Designing a nanobody against NapD

The target is the bacterial chaperone NapD: MDISGLIIDTQEGAMDRVAAAVAALDGVEILRTVEPSRLLALVEADGIDPSMQLTEQIWAIPGVAAINLTCHYHDVEGDDDRRAGGAASLVDRIAPGRR

The starting nanobody, numbered sequentially along its chain: QVQLQESGGGLVQAGGSLRLSCAASGRTYSIFSSGWFRKAPGKEREFVAAINLIDGTIYYADSVKGRFAFSRDNAKNTVYLQMNSLKPEDTAVYYCVASDALYRDLSRSSRYDYWGQGTQVTVSS

All structures and outcomes here come from computational prediction rather than measurement, and real binding may differ.

1. Problem: What happens when CDR1 and CDR2 change together with F32S/N52D? Solution: The pair is predicted to destabilize the complex severely, leaving no reliable pose. In the starting design, the nanobody's Phe32 rests against the target's Leu6, Ile67 and Leu69, while its Asn52 only grazes the target's Trp59. Serine is probably too small and polar to cover that hydrophobic patch, though the new charge at 52 may also contribute. The starting design remains the baseline.

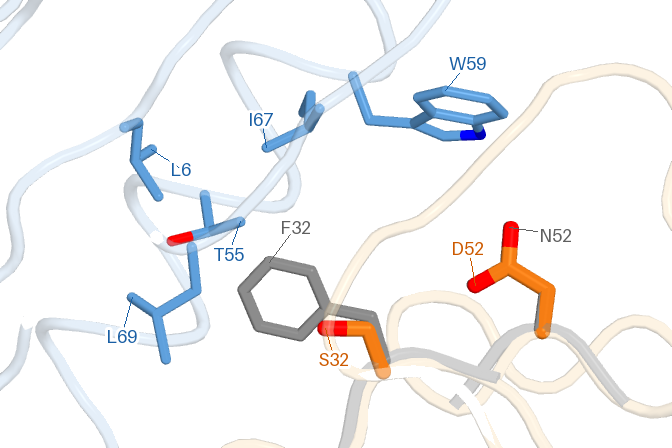
F32S/N52D overlaid on the earlier pose, with old side chains in gray, new ones in orange, and the target's Leu6, Trp59, Ile67 and Leu69 in blue. In every panel, a dashed line is a polar contact in that particular model; only those that persist from model to model count as bonds in the text.

2. Problem: How does CDR3 respond to D100V/L102I? Solution: These edits are predicted to boost binding and become part of the baseline. Nanobody positions 100 and 102 keep their backbone hydrogen bonds to the target's Leu69 and Ile67, and Ile102 now packs against Ile67 as well as Trp59. Elsewhere, the nanobody's Phe32 reaches target Thr55 and its Asp55 reaches Trp59, while its Ile54 loses target Met52. Beta-branched side chains may suit this pairing with a target strand, but neither edit can take the credit alone.

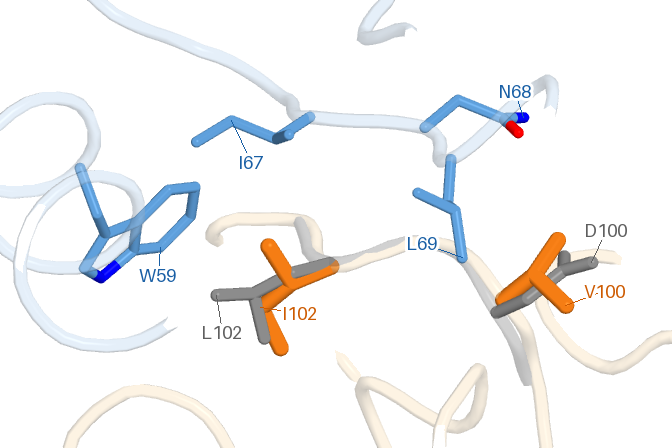
D100V/L102I beside the target's Trp59, Ile67, Asn68 and Leu69.

3. Problem: What does Y103N do in CDR3? Solution: It is predicted to diminish binding sharply, so tyrosine stays. The nanobody's Tyr103 lies against the target's Ala66, and with asparagine there the complex has no dependable pose. A broad ring can cover a small, nonpolar residue like alanine in a way that a short amide probably cannot.

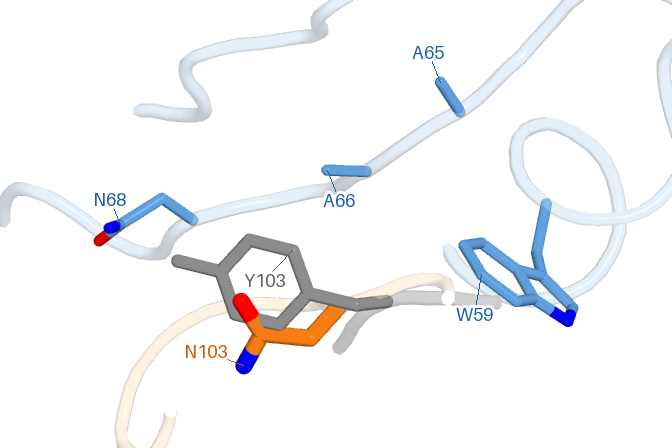
Y103N overlaid on the earlier pose, near the target's Ala65, Ala66 and Asn68.

4. Problem: What is the effect of I54V in CDR2? Solution: This edit is predicted to stabilize the complex and joins the baseline. The nanobody's Val54 sits against Thr55 and Glu56 on a target helix, just as isoleucine does. The slightly smaller side chain may fit more comfortably, but the unchanged contacts do not explain the gain.

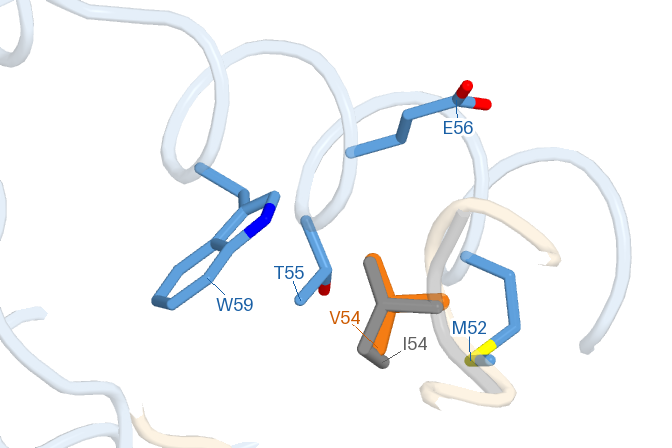
I54V beside the target's Met52, Thr55, Glu56 and Trp59.

5. Problem: How does the design fare with D55G/V100N? Solution: The pair is predicted to diminish binding and is not kept. In the baseline, the nanobody's Asp55 both packs against the target's Trp59 and accepts a hydrogen bond from it. Glycine has no side chain for either job and only brushes target Glu56, and the pose shifts. The nanobody's Asn100 preserves the backbone bond to target Leu69, which makes the edit at 55 the likelier cause.

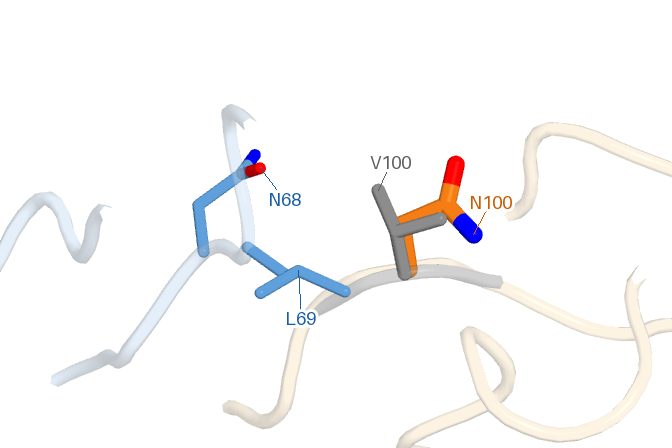
V100N beside the target's Asn68 and Leu69.

6. Problem: What does V100N do by itself? Solution: Predicted binding is essentially unchanged, and the baseline keeps valine. Either residue makes the same hydrogen bond to the target's Leu69, since that bond uses only backbone atoms. This suggests that position 100 is tolerant and that D55G accounts for the loss in design 5.

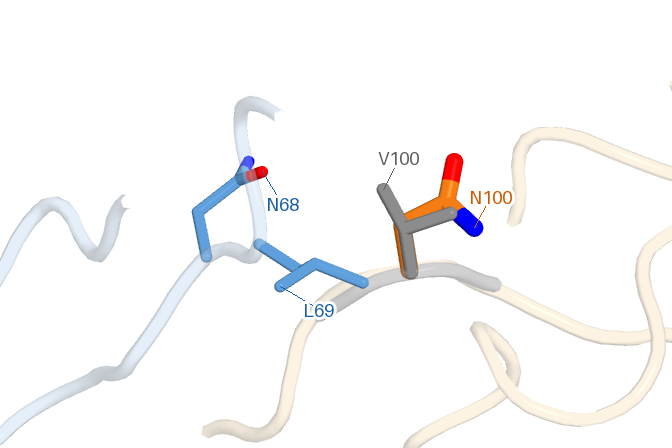
V100N as a single edit, with the target's Asn68 and Leu69.

7. Problem: What comes of combining Y29F in CDR1 with Y103R in CDR3? Solution: The combination is predicted to destabilize the complex greatly and is dropped. The baseline's Tyr29 touches the target's Ile48 and His72, and its Tyr103 covers target Ala66, but the variant finds no trustworthy pose. Phenylalanine keeps the ring at 29, whereas arginine puts a flexible, charged chain at 103. Together with design 3, that casts suspicion on Y103R without isolating it.

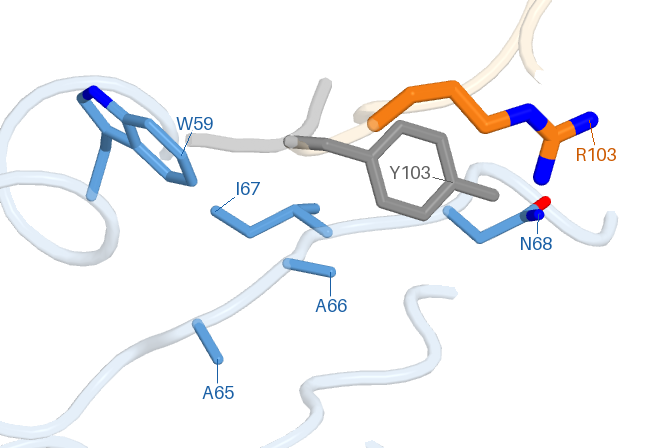
Y103R overlaid on the earlier pose, near the target's Ala65, Ala66, Ile67 and Asn68.

8. Problem: How does T57S in CDR2 affect the complex? Solution: It is predicted to leave stability about the same, and threonine is retained. Neither side chain makes a consistent contact with NapD, so removing a methyl group here presumably changes little at the interface.

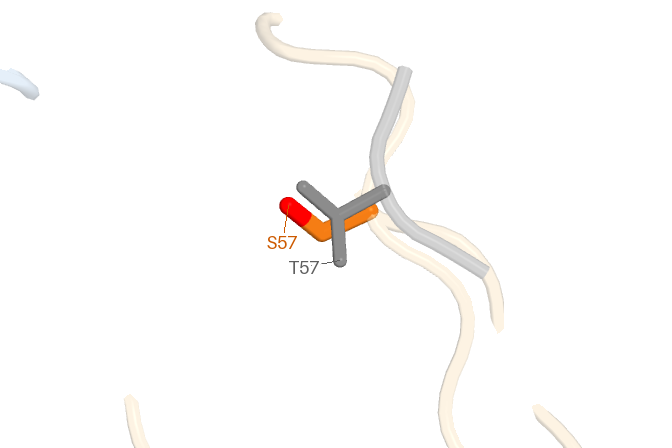
T57S, with no target residue near enough to be drawn.

9. Problem: What follows from Y29Q in CDR1? Solution: A steep drop in binding is predicted, so the baseline stands. The nanobody's Tyr29 offers a flat face to the target's Ile48 and His72, and with glutamine no convincing pose emerges. A flexible, polar side chain is probably a poor substitute for a ring against these hydrophobic and aromatic neighbors.

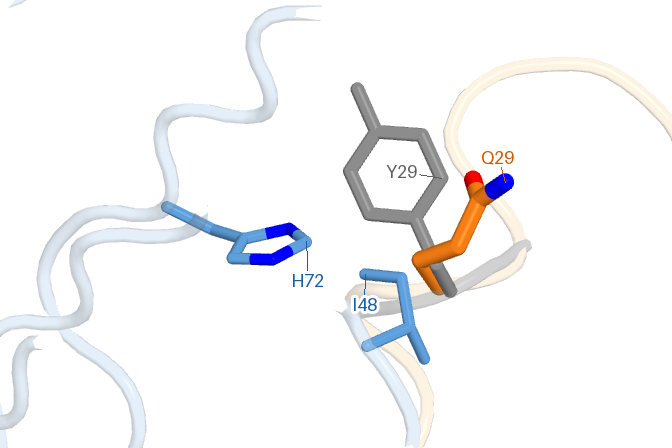
Y29Q beside the target's Ile48 and His72.

10. Problem: What does A101R do to the complex? Solution: The edit is predicted to destabilize it drastically and is discarded. The nanobody's Ala101 tucks against the target's Asn68, between the CDR3 residues that bond to the target's backbone. Arginine may be too bulky to let the chains lie so close, although the variant gives no reliable pose in which to check this.

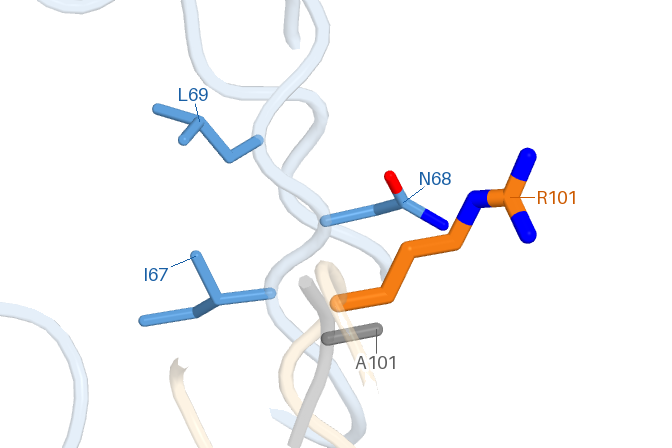
A101R overlaid on the earlier pose, near the target's Ile67, Asn68 and Leu69.

11. Problem: What happens when R104K exchanges one positive residue for another in CDR3? Solution: The exchange is predicted to diminish binding, and arginine stays. The nanobody's Arg104 packs against the target's Trp59 and donates hydrogen bonds to the backbone of Trp59 and Val64. Lysine still touches Trp59, and also target Ala65, but those bonds disappear. Charge alone seems insufficient: arginine's flat guanidinium group can bridge backbone carbonyls in a way that lysine's amine does not here.

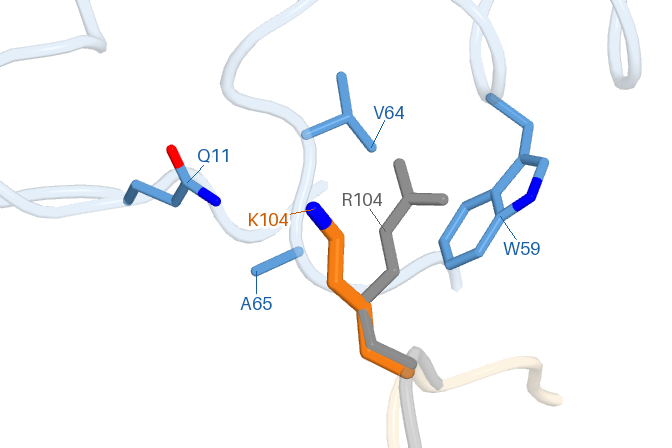
R104K beside the target's Gln11, Trp59, Val64 and Ala65.

12. Problem: How does CDR3 take I102Y/R104N? Solution: This pair is predicted to destabilize the complex severely and is not carried forward. The baseline's Ile102 and Arg104 both lean on the target's Trp59, with Ile102 also packing against and bonding to target Ile67. The variant has no credible pose. Tyrosine may crowd the site and asparagine may fall short of the target's backbone, but this design cannot separate those effects.

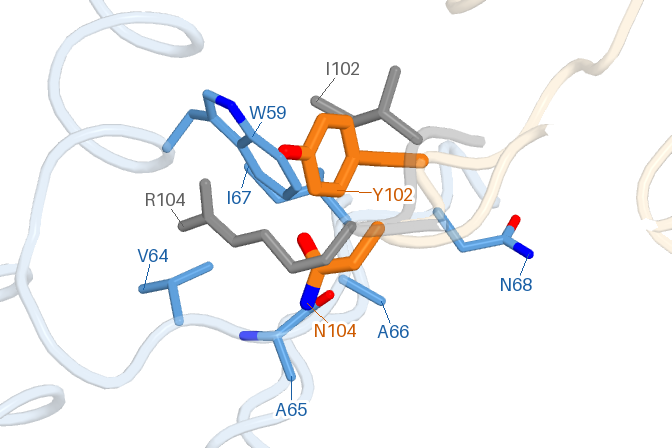
I102Y/R104N overlaid on the earlier pose, near the target's Trp59, Val64, Ala65 and Ile67.

13. Problem: What does R104N do alone? Solution: It is also predicted to diminish binding sharply, leaving the baseline as it is. Again no pose can be trusted. Asparagine can donate hydrogen bonds, but it probably lacks the length to lie along the target's Trp59 and reach the backbone as arginine does. This edit is enough to account for design 12, so the effect of tyrosine at 102 remains unknown.

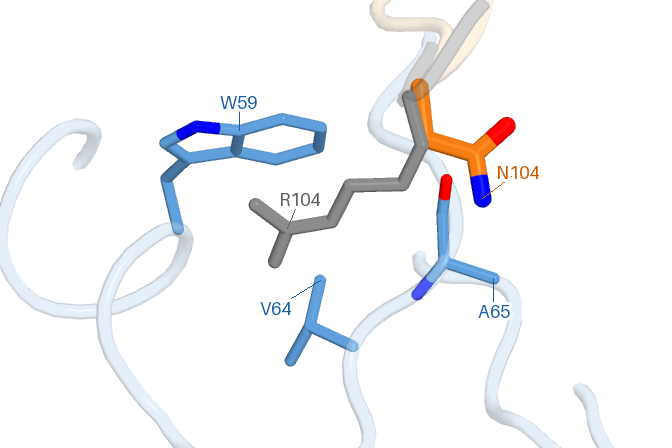
R104N overlaid on the earlier pose, near the target's Trp59, Val64 and Ala65.

14. Problem: Where does Y29F/I102L leave the design? Solution: Binding is predicted to stay about level, and neither edit is adopted. The nanobody's Phe29 keeps target His72 but loses Ile48. Its Leu102 keeps target Trp59 and the backbone bond to Ile67, but no longer packs against Ile67, and its Asp55 stops packing against Trp59. These losses seem to cost little. The apparent tolerance for Phe29 further implicates Y103R in design 7.

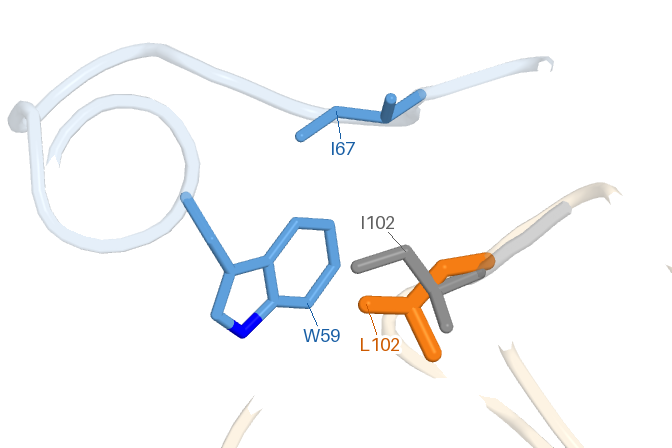
I102L beside the target's Trp59 and Ile67.

15. Problem: What is the effect of N52Y in CDR2? Solution: The edit is predicted to destabilize the complex strongly, so asparagine remains. The nanobody's Asn52 makes only glancing contact with the target's Trp59, yet tyrosine leaves no reliable pose. That faint contact does not explain so large a loss. The ring may not fit, or asparagine may help shape its own loop.

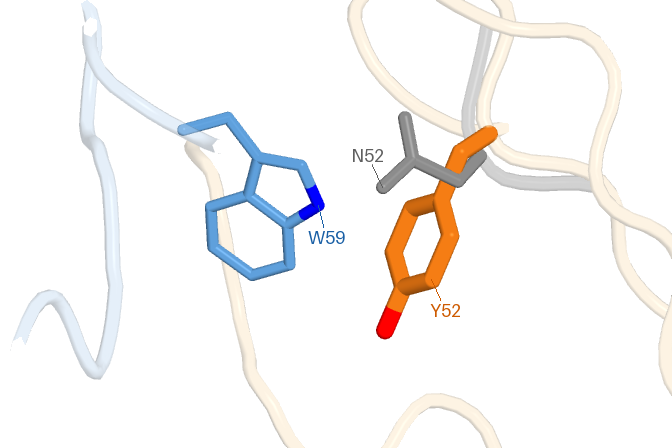
N52Y overlaid on the earlier pose, near the target's Trp59.

16. Problem: How does the design fare with Y29F/V100Y? Solution: The pair is predicted to boost binding and gives a new baseline. The nanobody's Phe29 touches the target's Ile48 and His72 just as tyrosine does, so the hydroxyl appears dispensable. Its Tyr100 keeps the backbone bond to target Leu69 and adds packing against that residue. Covering the leucine with a ring is a plausible source of the gain, although neither edit is tested alone.

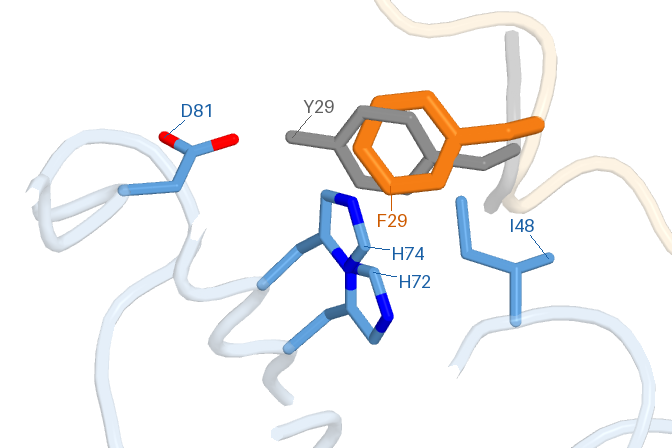
Y29F beside the target's Ile48, His72, His74 and Asp81.

17. Problem: What comes of I58T/Y103R? Solution: A large loss of binding is predicted, and both edits are set aside. The nanobody's Ile58 has no lasting contact with NapD, while its Tyr103 covers target Ala66. As with the other replacements of Tyr103, no dependable pose is found. Losing the ring is the likelier cause, though I58T could also disturb the nanobody itself.

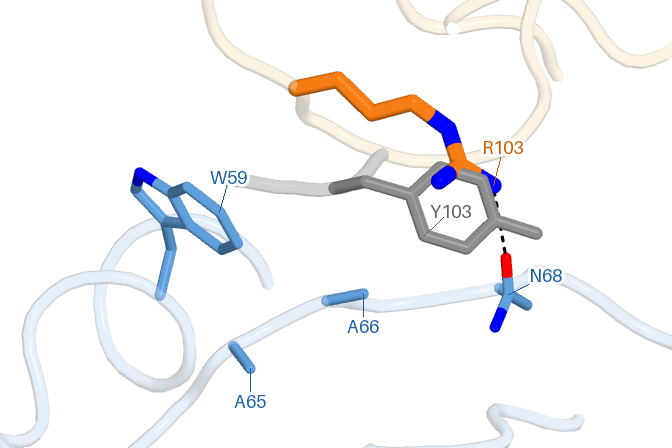
Y103R beside the target's Trp59, Ala65, Ala66 and Asn68.

18. Problem: What happens with D55G/I102L? Solution: These edits are predicted to destabilize the complex substantially, and the baseline is unchanged. The nanobody's Asp55 packs against the target's Glu56 and Trp59 and hydrogen-bonds to Trp59, whereas glycine merely skims Glu56. Its Leu102 retains the contacts of isoleucine, though its Phe32 loses target Ile67. Designs 5, 6 and 14 point to D55G as the main cause, but a contribution from I102L cannot be excluded.

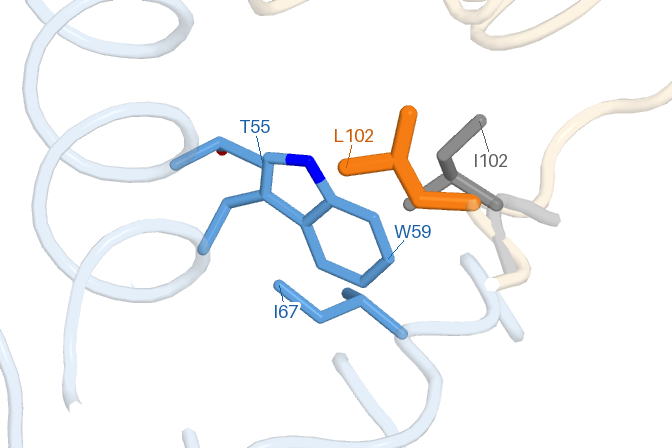
I102L beside the target's Thr55, Trp59 and Ile67.

The best design overall is design 16, which carries Y29F/I54V/D100Y/L102I relative to the start. Its predicted binding is far better than that of the starting nanobody, with moderate confidence in the modelled interface.

Its sequence is: QVQLQESGGGLVQAGGSLRLSCAASGRTFSIFSSGWFRKAPGKEREFVAAINLVDGTIYYADSVKGRFAFSRDNAKNTVYLQMNSLKPEDTAVYYCVASYAIYRDLSRSSRYDYWGQGTQVTVSS

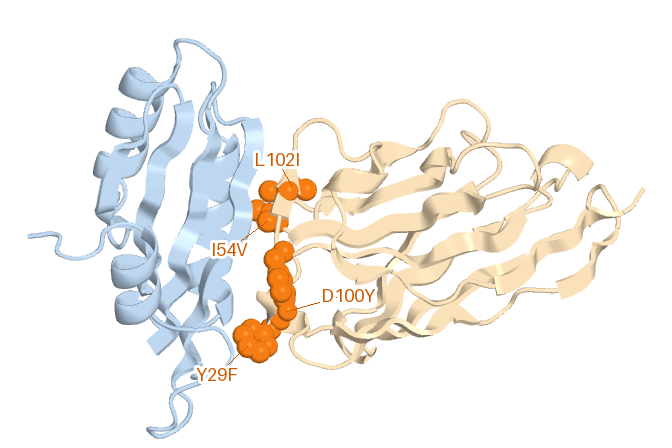
The whole final complex, with NapD in pale blue, the nanobody in pale orange, and side chains that differ from the start as orange spheres.

Against NapD, the predictions favor a CDR3 that runs along the target strand from Ala65 to Leu69, held by backbone hydrogen bonds from nanobody positions 100, 102 and 104. Along this stretch they favor a small residue at 101 against Asn68, isoleucine or perhaps leucine at 102 between Trp59 and Ile67, and tyrosine at 103 over Ala66. Position 100 is more forgiving, with tyrosine adding contact to Leu69. Arginine is preferred at 104, where it lies against Trp59 and bonds to the backbone of Trp59 and Val64.

In CDR1, the predictions favor an aromatic ring at 29 for the target's Ile48 and His72. The best design also retains Phe32, which sits among target Leu6, Met52, Thr55, Ile67 and Leu69. In CDR2, they favor valine at 54 against the helix and aspartate at 55 to engage Trp59, with asparagine left in place at 52.

The edits to avoid, on these predictions, are glutamine at 29, tyrosine at 52, arginine at 101, asparagine at 103, and lysine or asparagine at 104. Glycine at 55, arginine at 103 and the F32S/N52D pair also look unfavorable, though that evidence comes only from combined edits.